# Minibinder design against a UPF0158 family protein

The target was a UPF0158 family protein from Clostridium thermarum.

Target sequence: MNKLRVDLDLLLESFTLEKEGVCKEYLDTLTGEVINIPMEVAEAVENYADEEELEEWQRILMEDAQAIYDDKDGRYLSIPTIQDEFSNKLITDFVNNFINEEQLKEKFLKILQGKNSVSAFRSKLYNYPNLSDLWHDFEERRLKDNIVQWLKAFDIEVI

Starting minibinder sequence: SIMARLLKKQVKYIARKMGDTPKSREIQSRLEEMEASDDDSEEAEEAIEEIQEEFAELYKERRQ

Predicted complex (target, then binder):
């Protein structure tokens, strides 16, 4: 198992960032760095486009973007965005473990049957500040555990 | 603000590669304040765009 010094708070931000259409993020498994590639730069590499319309700071990123595109050894891991399925399981676990009043528990669990369940859950929690604080701590711990397991699947131990 | 968070990550990365300057650190500090603020106003969006232009100009001087 390869040991890697990684900033878990930085990875948590990356896992929760809505990246689609905006950027791509990668973990460099040799350095522990998180690399953010703007979509314009990623597209330039993928489509063999001219660099002339890119800003200088974007062109600096082309070397990283090209190395990532050419990677065949698994050095650069694509950082995913957490999915609704994961979030819904967290909500279910939280409600079952932290809410004892049966009527309130049933109201929260019913949210999972609707559309936009994660957003609706957070909106409902706004009316219960103590639960909201507990949820924040619970979510953070579970996300960090998930990230550690994600890295372990690639034979990486966080130090 | 999500956009401030993204720009801050990009600024920090480029500064590490190209050399950290007083201007780069000033930009990072402004972005940290904007990230901590939950301000989604049109003024906040314009401020982010201005910082992006300042950041781009910072590196034009290094093309020589």

All structures and binding effects described here were computed, and would need to be confirmed by experiment.

## Contacts across the three helices

Trial 1 paired R16I in the binder's helix 1 with F55L in helix 3, and gave a poorer predicted binder than the start. R16 had formed a salt bridge with target E33, and F55 had rested against target W57. Isoleucine cannot pair with an acid and leucine lacks an aromatic ring, so either loss may have mattered. The variant could not be placed reliably on the target, leaving its contacts unknown.

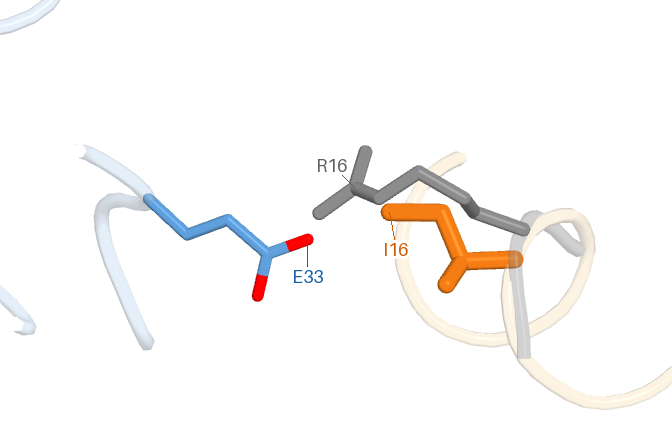
R16I beside target E33, with the variant laid onto the earlier pose, the old side chain in gray, the new one in orange and the target in blue. Each close-up shows one of several predicted models, with close polar atoms joined by dashes; the text follows the consensus of the predictions, so the two can differ.

In trial 2, E35T in helix 2 was predicted to impair binding. Binder E35 had sat near target E13, so removing its negative charge might have been expected to help. The variant had no dependable pose, and the contacts did not explain the result, although threonine generally suits a helix less well than glutamate.

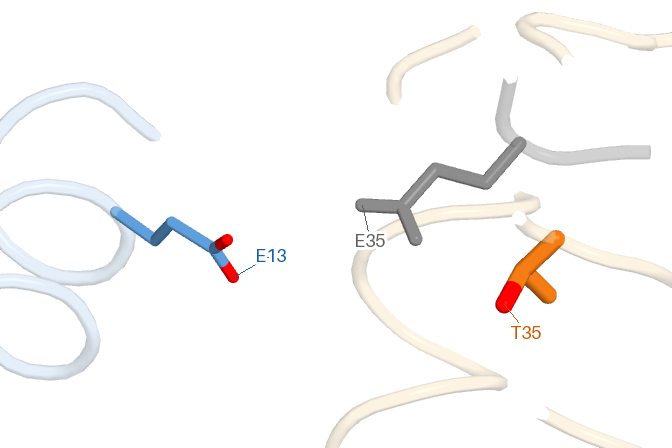
E35T with target E13.

Trial 3 put M18P into helix 1 and produced a poorer predicted binder. M18 had lain against target I60, whereas the variant's position on the target was uncertain. Proline lacks both methionine's reach and a backbone NH, so it may have removed that contact and distorted the helix.

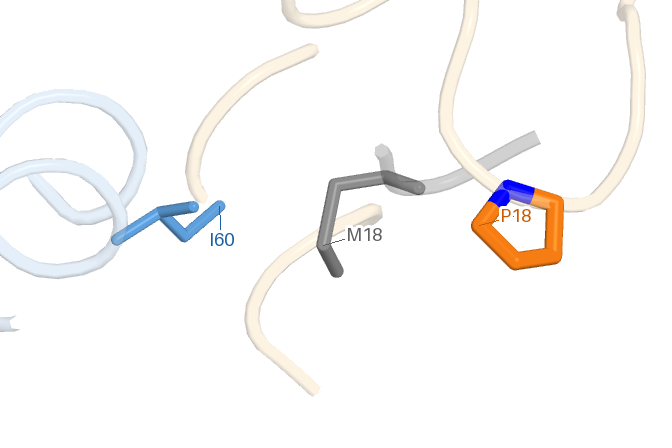
M18P near target I60, with the variant laid onto the earlier pose.

## Helix 3 and target W57

A56S, in trial 4, was predicted to improve binding. Alanine had only grazed target W57, but serine hydrogen-bonded to its backbone, plausibly anchoring helix 3 with little added bulk. Elsewhere, binder M3 and L6 gained contacts with target V22 and K19, respectively, and binder R5 exchanged a backbone hydrogen bond to target E13 for a salt bridge. Binder E35 no longer lay close to that glutamate, though the salt bridge from binder R63 to target E56 was lost. The mutation was carried forward.

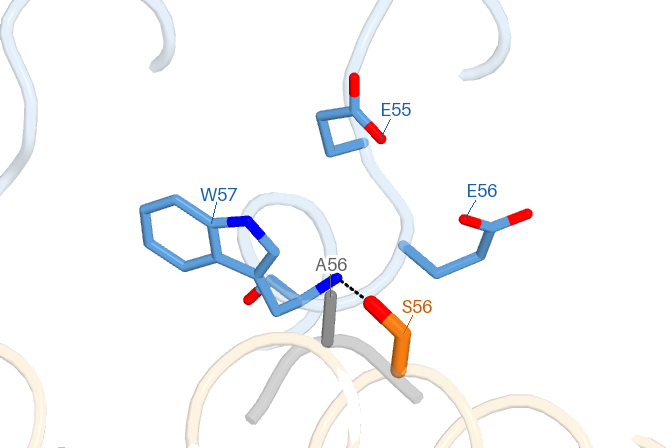
A56S with target E55, E56 and W57.

Trial 5 added Q52K, a turn earlier in the same helix, and yielded a better predicted binder. Both side chains leaned on target W57. Lysine's long carbon chain and positive charge may suit a tryptophan in acidic surroundings, but no new salt bridge appeared to confirm this. Binder Y13 gained contact with target N36 and fitted less closely against D64, while binder K9 lost a salt bridge to target E13. This variant became the best design so far.

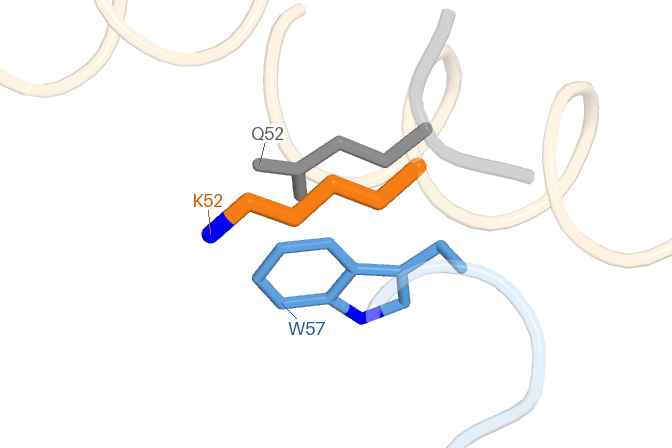
Q52K with target W57.

## Along helix 1

In trial 6, K8R left predicted binding about the same. Neither side chain made a lasting contact with the target, and the positive charge was preserved, which probably explained the indifference. K8 was retained.

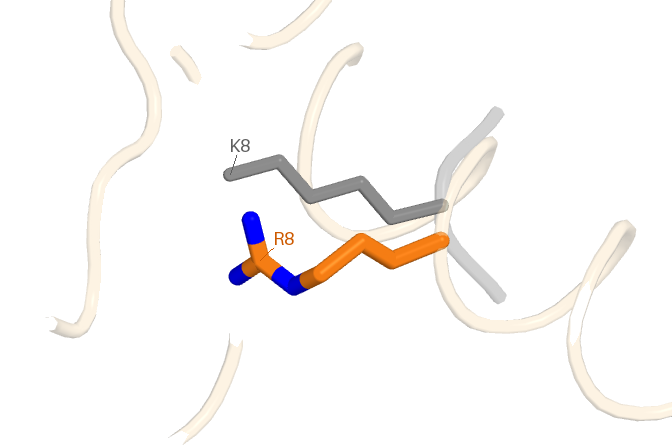
K8R, with no target residue close enough to be drawn.

Trial 7 tested Y13T, which was neither a better nor a poorer predicted binder. Tyrosine had touched target E33, I35, N36 and L61 and hydrogen-bonded to D64. Threonine still met I35 and L61, and bonded to the N36 backbone instead. Binder R16 also settled against target E33, and binder K17 reached target I60 and formed a salt bridge with E63. These gains may have offset the missing ring, but the mutation was not kept.

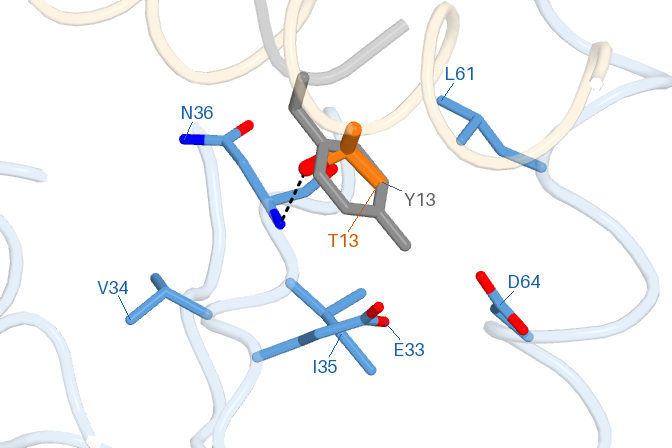
Y13T among target E33, V34, I35, N36, L61 and D64.

With L6Y, trial 8 gave a far poorer predicted binder. Leucine had nestled among target L17, K19 and V22. Tyrosine kept V22 and reached C23 but left L17 and K19, and binder M3 lost its own contact with V22. The larger, more polar ring seemed a poor match for a patch that accommodated a compact aliphatic side chain.

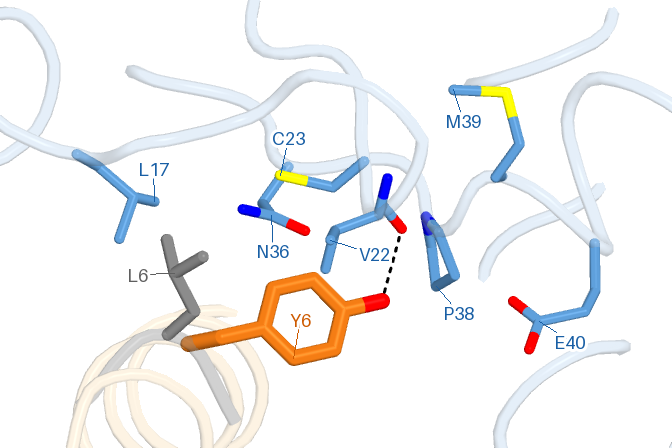
L6Y with target residues including L17, V22, C23 and P38.

Trial 9 combined Q10L and I14L, which were predicted to impair binding severely. Binder Q10 had touched target N36 and P38, while its replacement met P38 and W57. At position 14, leucine touched target W57, I60 and L61, just as isoleucine had. Binder K17 gained contact with target I60, and binder Y13 lost target N36. Withdrawal from N36 may have contributed, but these modest changes did not account for so large an effect.

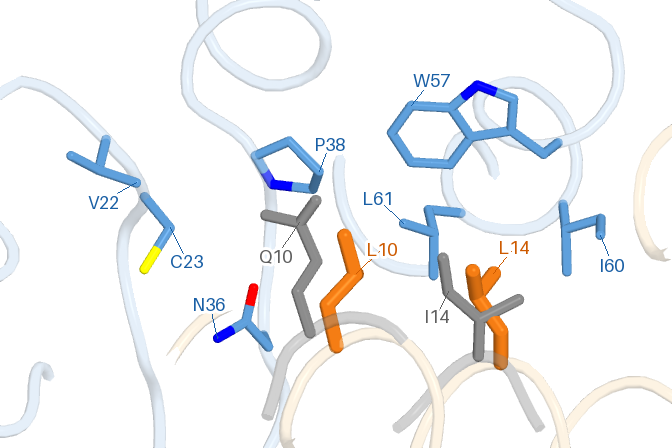
Q10L and I14L with target residues including N36, P38, W57, I60 and L61.

M18I made the trial 10 design a far poorer predicted binder. Methionine had reached target I60, but the shorter, branched isoleucine found no stable partner. Binder K9 also traded close packing against target E13 for a salt bridge. Together with M18P, this suggested that position 18 needed a long, flexible hydrophobic side chain.

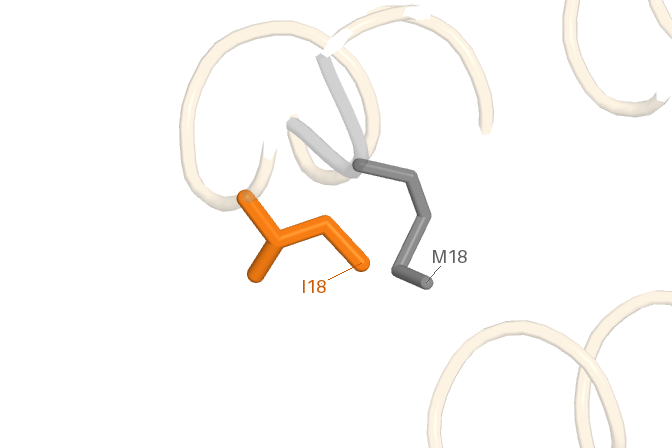
M18I, with the old binder laid onto the new pose and no target residue close enough to be drawn.

In trial 11, K9Y together with K52A in helix 3 was predicted to impair binding greatly. Binder K9 had lain along target E13 and E25, forming a salt bridge with E25 and a hydrogen bond with S14, while binder K52 had rested on target W57. No reliable arrangement of the new complex emerged. Both mutations removed positive charge facing an acidic target, and their effects could not be separated.

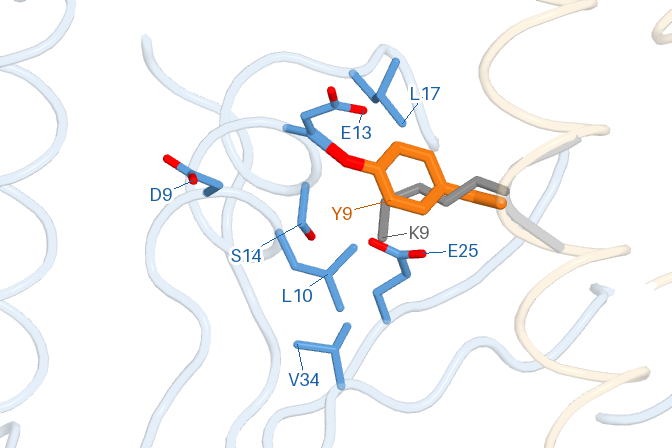
K9Y with target residues including E13, S14, L17 and E25.

Trial 12 made the single mutation K9G, and the result was a far poorer predicted binder. Glycine merely brushed target N36 and kept none of lysine's contacts with E13, S14 or E25. Binder M3, L6 and I14 each lost contact with part of the target as well. The lysine therefore appeared to be a polar anchor, although glycine may also have loosened the helix.

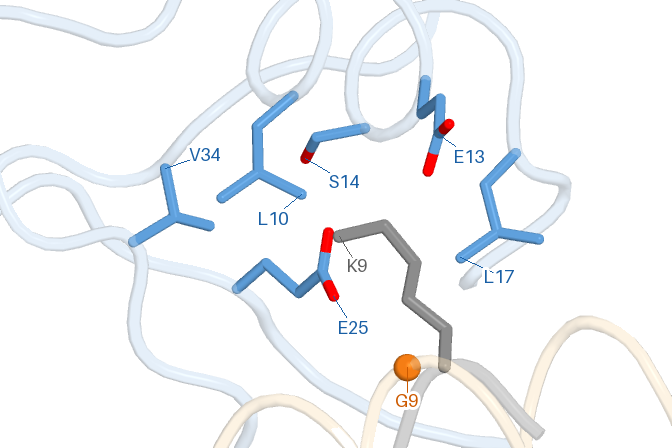
K9G with target L10, E13, S14, L17, E25 and V34.

## The shared face of helices 1 and 3

Trial 13 joined Q10L in helix 1 to K60R in helix 3, a pair predicted to impair binding. Binder position 10 moved from target N36 and P38 to W57 and L61. Arginine kept lysine's contact with target E56 and added a salt bridge to it. Meanwhile, binder L6 lost target K19 and binder Y13 lost target N36, so the disturbance along helix 1 may have outweighed the new charge pair.

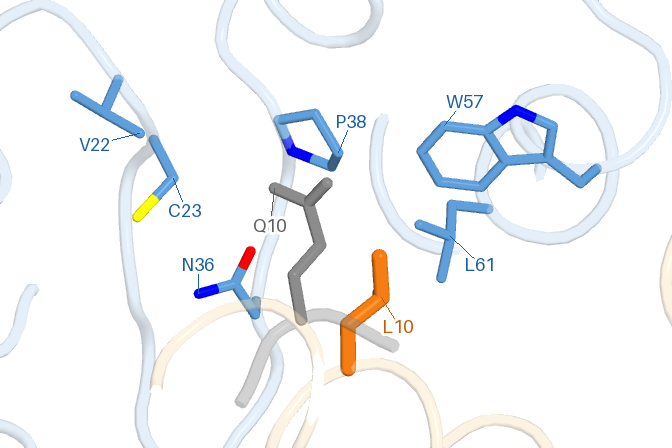
Q10L with target residues including N36, P38, W57 and L61.

Y13Q and I14F, neighbors in helix 1, gave a poorer predicted binder in trial 14. Glutamine gave up tyrosine's hydrogen bond to target D64, lying instead against target L10, E33 and V34 and bonding to the V34 backbone. Phenylalanine held no consistent contact, whereas isoleucine had met target W57, I60 and L61. The binder as a whole shifted, bringing its M3 and L7 onto target W57. Since a smaller residue at position 13 had been tolerated in trial 7, the bulk of F14 was a plausible cause, but it was not tested alone.

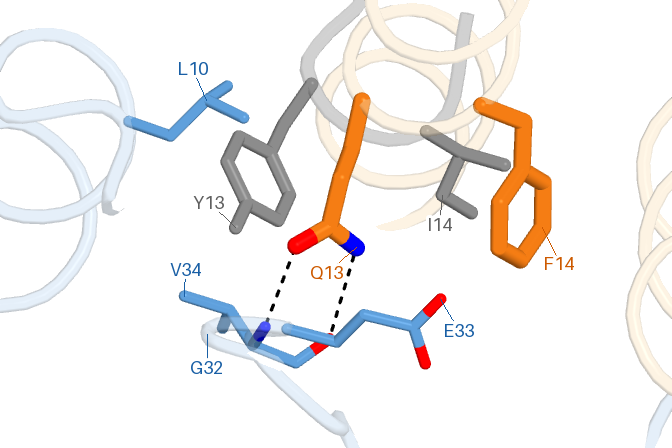
Y13Q and I14F with target L10, G32, E33 and V34, with the old binder laid onto the new pose.

Trial 15 introduced F55M and Y59F into helix 3 and was predicted to impair binding. F55 had only skimmed target W57 and I60, and methionine sat more fully against W57. Binder Y59 had hydrogen-bonded to target E51 while lying across target E56, R59 and I60. Phenylalanine, lacking the hydroxyl, touched only W57 and I60. The lost hydrogen bond was a reasonable suspect, though F55M and accompanying contact changes along helix 1 could also have mattered.

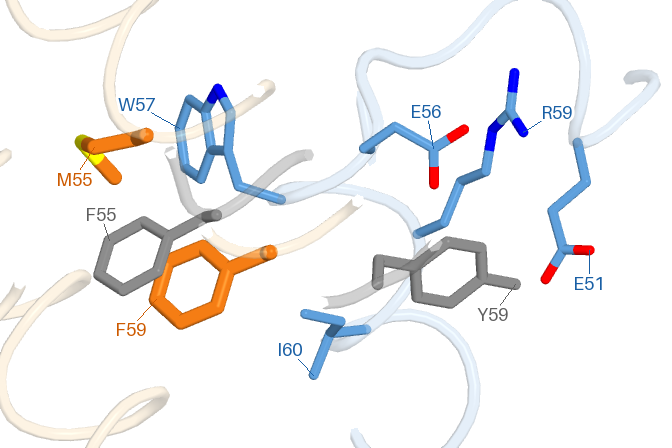
Y59F and F55M with target E51, E56, W57, R59 and I60.

In trial 16, I2N in helix 1 and K60R in helix 3 made a better predicted binder than the best design so far, which still dated from trial 5. I2 had scarcely reached target E18, whereas asparagine rested against target L17. Binder R60 again added a salt bridge to target E56. A polar residue may have suited the start of the helix, and arginine's broad charged group pairs well with glutamate, but neither mutation was isolated. Both were carried forward.

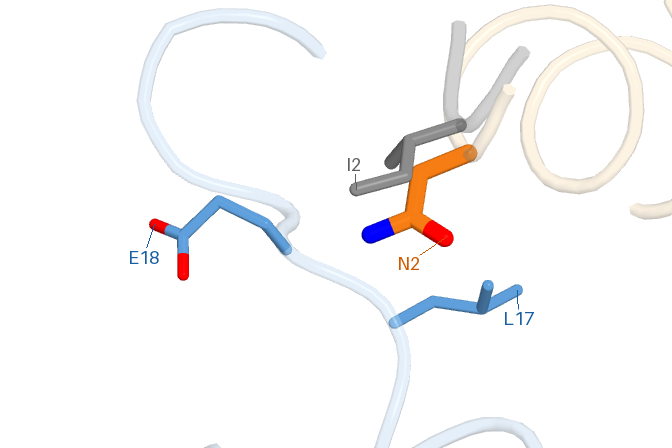
I2N with target L17 and E18.

Trial 17 applied Q10L and I14L to this design, and they were predicted to improve binding. Binder position 10 kept target P38 and W57 but left N36, while position 14 kept target I60 and L61 but left W57. Both leucines thus faced nonpolar partners. Further along the helix, binder N2 gained a hydrogen bond to the target E18 backbone, R5 a hydrogen bond to target T16, and K8 a salt bridge to target E13, while binder M3, L6 and K9 lost some packing.

Both mutations were kept. The same pair had given a far poorer predicted binder in trial 9, and only I2N and K60R distinguished the backgrounds. One or both may have let helix 1 settle differently around the leucines.

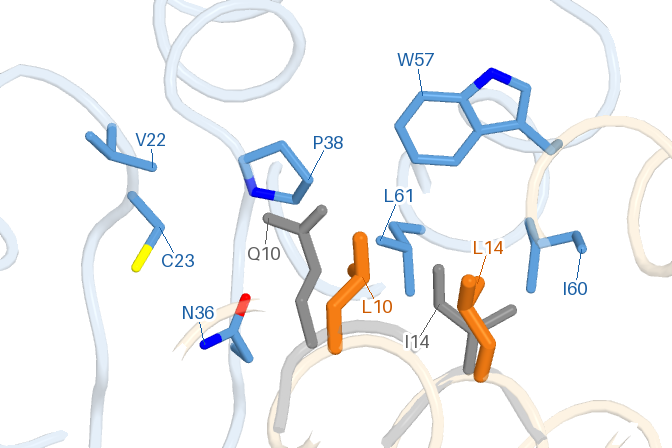
Q10L and I14L with target residues including N36, P38, W57, I60 and L61.

## The whole interface

The trial 17 design was the best overall, carrying I2N, Q10L, I14L, Q52K, A56S and K60R. It was a far better predicted binder than the start, and its interface was modelled with confidence.

Final sequence: SNMARLLKKLVKYLARKMGDTPKSREIQSRLEEMEASDDDSEEAEEAIEEIKEEFSELYRERRQ

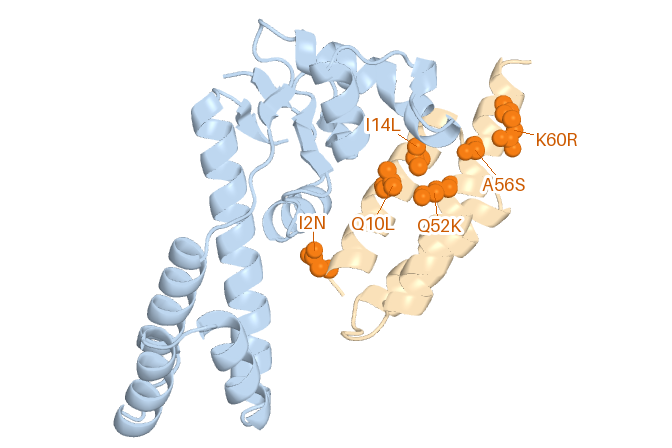
The final complex, with the target in pale blue, the binder in pale orange and the side chains that differ from the start as orange spheres.

The predictions favored a helix 1 that combined hydrophobic contacts with positive charges. Binder L6 fitted against target L17, K19 and V22, leucines at positions 10 and 14 covered target P38, W57, I60 and L61, and binder M18 supplied the length to reach I60. Binder K9, bonded to target S14 and E25, was the best-supported polar anchor, while binder K8, R16 and K17 paired with target E13, E33 and D64, respectively. Position 8 tolerated arginine and position 13 threonine in the background tested, and binder N2 offered a hydrogen bond to the target's backbone at E18.

On helix 3, the predictions favored lysine at position 52 and a small hydrogen-bonding serine at 56, both against target W57. Paired mutations gave less direct support for tyrosine at 59, bonded to target E51, and arginine at 60, paired with target E56.

They argued against tyrosine at binder position 6, loss of the lysine at 9, proline or isoleucine at 18, and threonine at 35 despite the nearby like charge. The leucines at 10 and 14 were favored only once N2 and R60 were present, so that choice depended on the rest of the binder.